User: The target is large ribosomal subunit protein eL31 from Dictyostelium discoideum.

Target sequence: MSSSEAVTREYTINLHKRLYGTTFKDRAPKAVKQVKLFAQKIMGTKDVRIDNKLNKFLWSQGIKNVPHRVRVTLSRKRNEDENATEKLYTVASLVIVKSFKGLQTKKVADN

Starting nanobody, numbered sequentially: EVQLVESGGGLVQAGGSLRLSCAASGFDFDLYGFGWYRQAPGKQRVVVASIYVFGIKDYPDSVKGRFTISRDNAKNTVYLQMNSLKPEDTAVYYCAKKDVDLDDPDHWGQGTQVTVSS

All structures and binding effects here are computed estimates that only experiments could confirm.

The first mutant carries V53P in CDR2. True or false: it is predicted to bind less well than the start.

Advisor: The start has no reliable docked position, so V53 has no contacts to assign. False; predicted binding is far better, and this becomes the baseline. P53 rests against target I42, and its rigid ring may hold CDR2 in a shape that fits this hydrophobic spot.

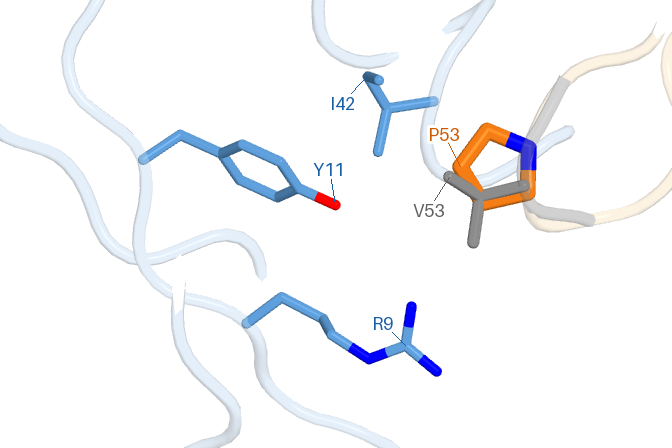
V53P beside target R9, Y11 and I42, with the old side chain gray, the new one orange and target residues blue. Throughout, dashed lines are the polar contacts of just the one model drawn; the text follows the consensus of the predictions, so the two can differ.

User: Next, P53V replaces the proline on target I42, while P105S changes a CDR3 residue with no lasting contact. Upgrade or downgrade?

Advisor: A large predicted downgrade, so the baseline stays. The nanobody no longer docks convincingly. The reversion is the likely cause, though this pair does not isolate either substitution.

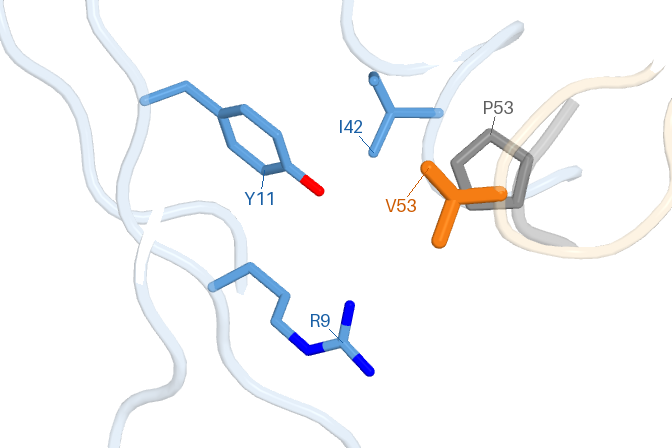
P53V with target R9, Y11 and I42.

User: G33 in CDR1 has no consistent target partner. Any binding benefit from G33I?

Advisor: No predicted benefit or harm, so it is not kept. I33 grazes target I42. Binder Y52, F54 and D58 gain contacts with target I42, M1 and K41 respectively, perhaps offset by the loss of binder D104's salt bridge to target K17.

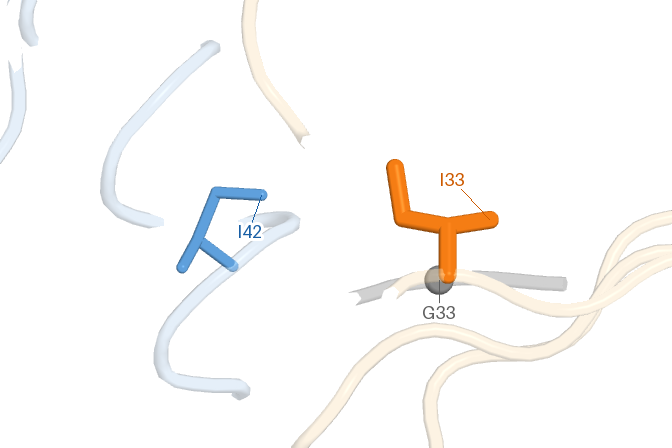
G33I with target I42.

User: L102 in CDR3 lies against target F38, K41 and I42. Is binding better after L102T, or not?

Advisor: Slightly better in the prediction, and L102T joins the baseline. T102 meets target K17 instead, while binder D101 gains packing and a hydrogen bond to the backbone of target N14. The smaller, polar residue may let the loop settle differently.

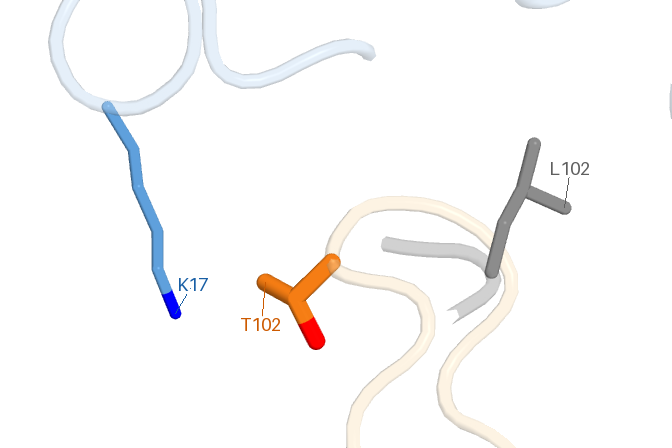
L102T with target K17, the old binder laid onto the new pose.

User: D28 in CDR1 forms a salt bridge with target K107. D101 in CDR3 forms one with target R18 and also contacts I13 and N14. True or false: with D28E and D101L, the nanobody binds less well.

Advisor: True, predicted binding is far worse, and both are dropped. No dependable pose remains. Leucine cannot replace aspartate's charge or side-chain hydrogen bonds, a plausible cause, but D28E may contribute.

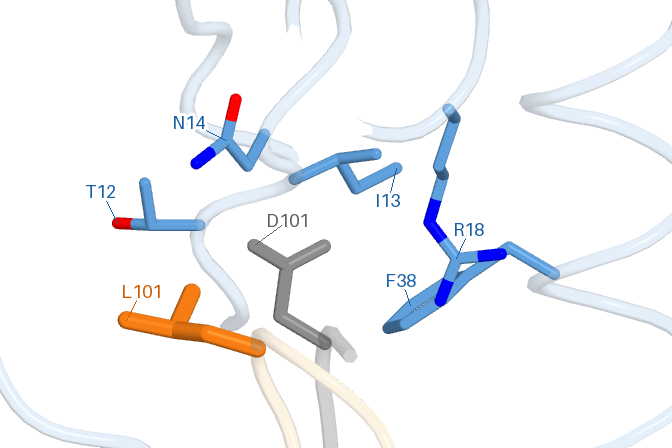
D101L with target T12, I13, N14, R18 and F38.

User: I56 in CDR2 sits against target G44. Is I56S an upgrade or a downgrade?

Advisor: A predicted downgrade, so I56 stays. Serine only brushes target Q40, K41 and G44, and is probably too small and polar to cover that surface.

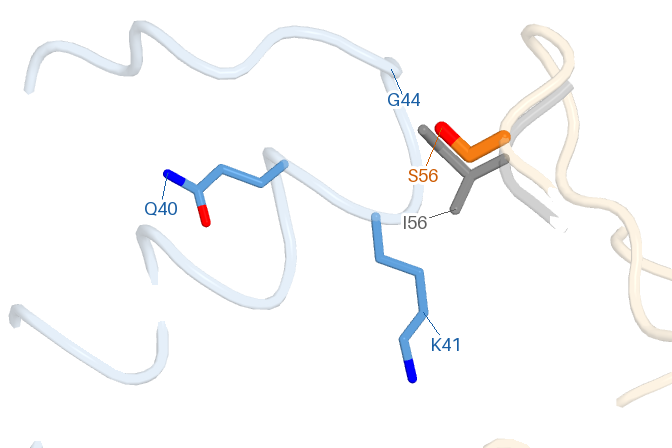
I56S with target Q40, K41 and G44.

User: D103 in CDR3 makes a salt bridge with target K41. Any benefit from D103G?

Advisor: None. It is a predicted liability and is set aside. Glycine skims target R18, and binder D101 loses its hold on target N14. Lost charge and a looser loop may outweigh new contacts from binder L31, Y32 and D58 to target Y11, T105 and K41.

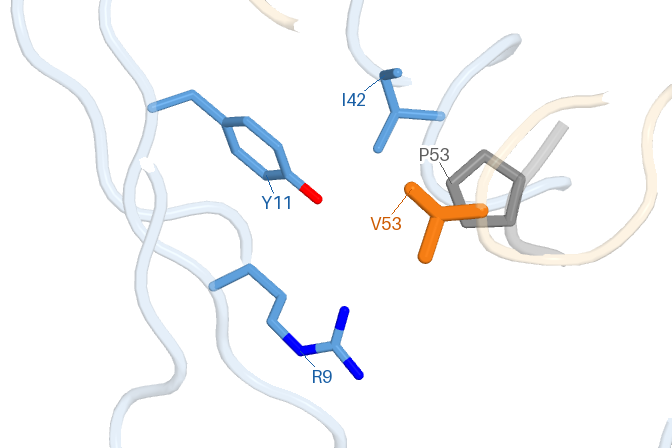
P53V with target R9, Y11 and I42.

User: That passes over a mutant that comes between I56S and D103G. P53V alone removes the proline on target I42 from the same baseline. Is binding better, or not?

Advisor: Not. Predicted binding is far worse, so P53 stays. The mutant has no reliable pose, which isolates the reversion as enough to disrupt docking. Valine is also hydrophobic, so proline's shape probably matters. D103G is likewise left out of the baseline.

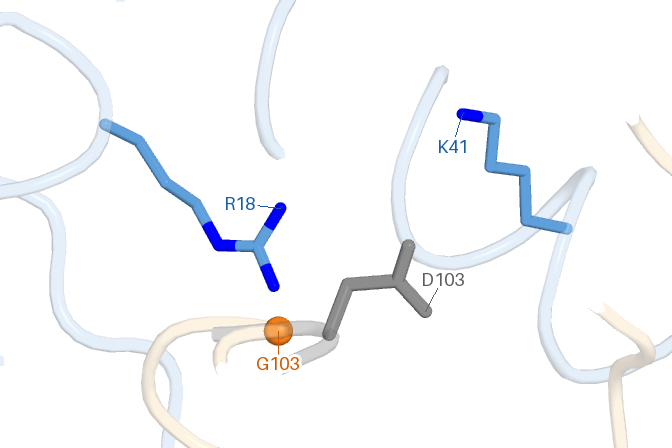
D103G with target R18 and K41.

User: Binder T102 leans on target K17. True or false: T102W binds less well than the baseline.

Advisor: False; it is expected to bind about as well, and T102 stays. Tryptophan reaches target N14 as well as K17, suggesting room for bulk but little reward for it.

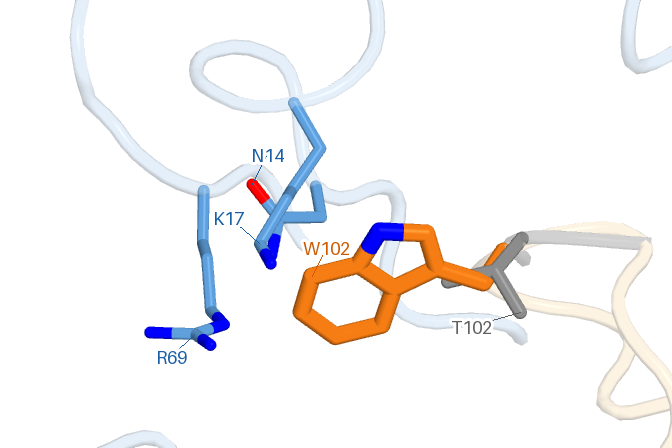
T102W with target N14, K17 and R69.

User: P53I puts isoleucine in place of the proline against target I42. Upgrade or downgrade?

Advisor: A large predicted downgrade, and it is discarded. No credible pose survives. Like valine, isoleucine is beta-branched and lacks the ring that seems to set this loop's shape.

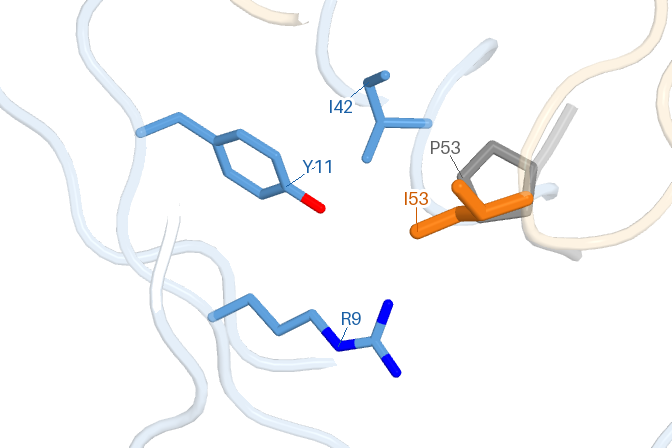
P53I with target R9, Y11 and I42.

User: L31 in CDR1 nestles among target R9, T105, K106 and K107. Any benefit from L31H?

Advisor: None; predicted binding is far worse, so L31 stays. Histidine keeps those neighbours and adds hydrogen bonds with target R9, Y11 and the backbone of K106 and K107. The contacts do not explain the loss, though burying a polar ring may be costly.

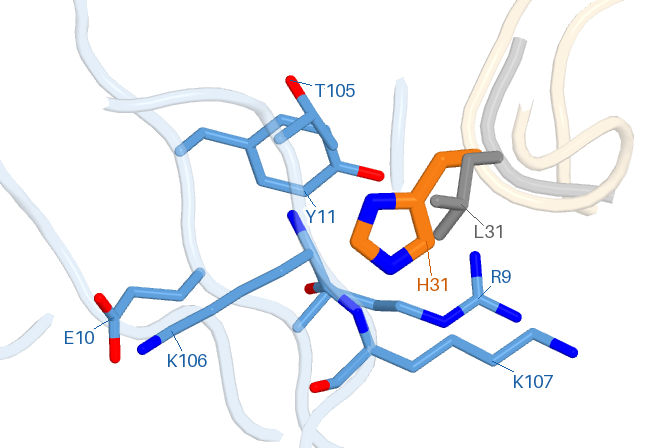
L31H with target R9, E10, Y11, T105, K106 and K107.

User: Binder D101 touches target I13 and N14 and pairs with R18. Is binding better after D101E, or not?

Advisor: Not better; the prediction is about unchanged, and D101 stays. Glutamate meets target T12, makes backbone hydrogen bonds with N14 and R18, and moves the salt bridge to R69. Binder L31, Y32 and F54 gain contacts, while D103 loses its bridge to target K41. Either acid seems able to find a partner in this basic patch.

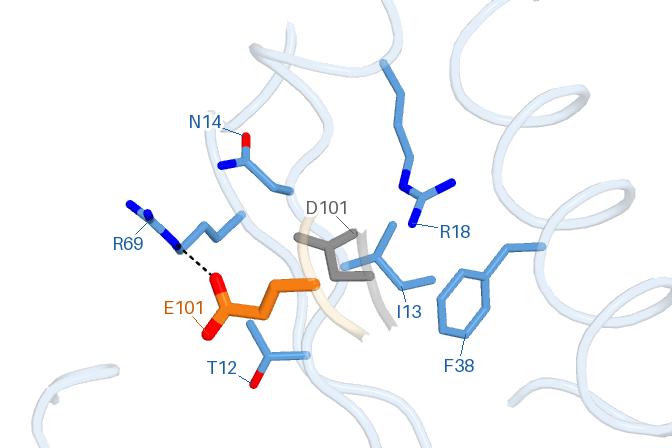
D101E with target T12, I13, N14, R18, F38 and R69.

User: Binder G33 has no stable contact, and V100 in CDR3 touches target Y11 and I42. True or false: G33I with V100H weakens binding.

Advisor: False; predicted binding is slightly better, and both enter the baseline. I33 covers target I42, while H100 lies against target Y11 and hydrogen-bonds to T105 and, through its backbone, R18. Binder L31 gains a backbone hydrogen bond to target Y11, and binder D58 a salt bridge to target K41. Binder D101 trades several contacts for a new hydrogen bond to target N14. Since G33I alone is neutral on an earlier baseline, the gain may come from H100 or the combination.

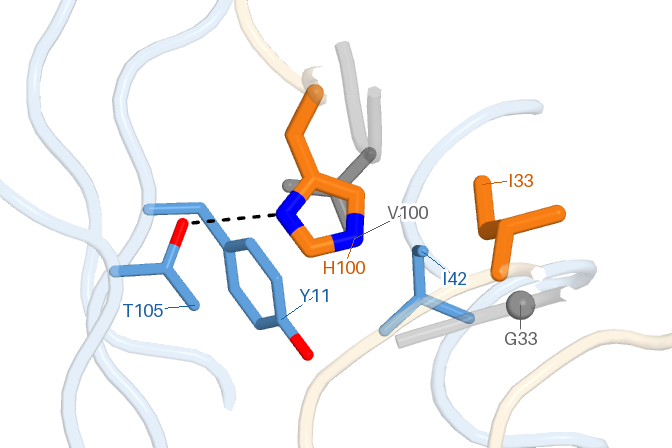
V100H and G33I with target Y11, I42 and T105.

User: K57 in CDR2 has no regular partner, and binder D103 now only grazes target K17 and R18. Is K57T with D103G an upgrade or a downgrade?

Advisor: Neither; a predicted sideways move, so the baseline holds. Neither new residue engages the target steadily. Binder H100 and D101 gain hydrogen bonds to the target backbone, while D101 loses target R69 and binder F54 loses target V7. D103G may cost less here because D103 has no salt bridge to lose, though K57T could also play a part.

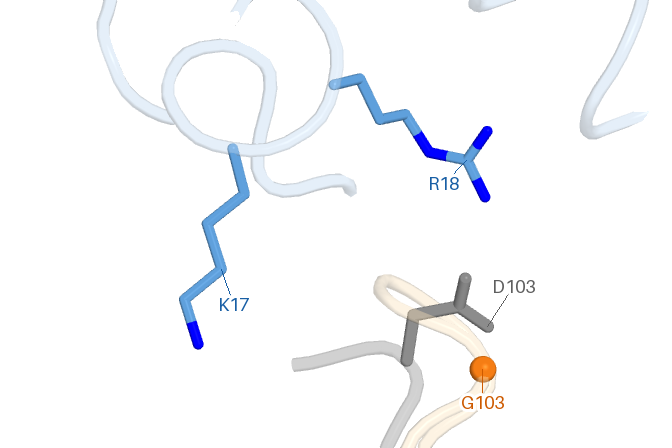
D103G with target K17 and R18.

User: Which design comes out best?

Advisor: The one carrying G33I, V53P, V100H and L102T. Its predicted binding is far better than the start's, with moderate confidence in the interface.

Final sequence: EVQLVESGGGLVQAGGSLRLSCAASGFDFDLYIFGWYRQAPGKQRVVVASIYPFGIKDYPDSVKGRFTISRDNAKNTVYLQMNSLKPEDTAVYYCAKKDHDTDDPDHWGQGTQVTVSS

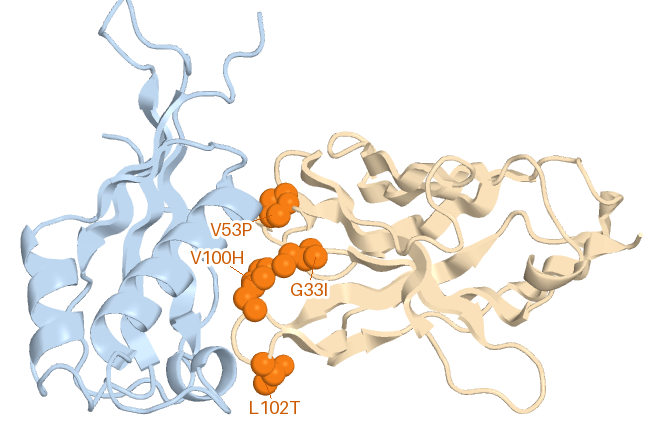
The final complex, with the target pale blue, the binder pale orange and side chains that differ from the start as orange spheres.

User: What does this target want from a binder?

Advisor: The predictions favor hydrophobic cover over target K41 to G44, from P53 above all, alongside I33, Y52, F54 and I56. They favor leucine at binder 31, between target R9 and T105 to K107, and H100 fits beside target Y11 and T105.

Acidic binder residues suit the surrounding positive charges: D28 and D30 pair with target K107, D58 with K41, D101 with R69, and D104 with K17. Binder position 101 accepts either acid, and 102 accepts threonine or tryptophan.

They disfavor valine or isoleucine at binder 53, histidine at 31, serine at 56, D28E combined with D101L, and glycine at 103 while that aspartate holds a salt bridge.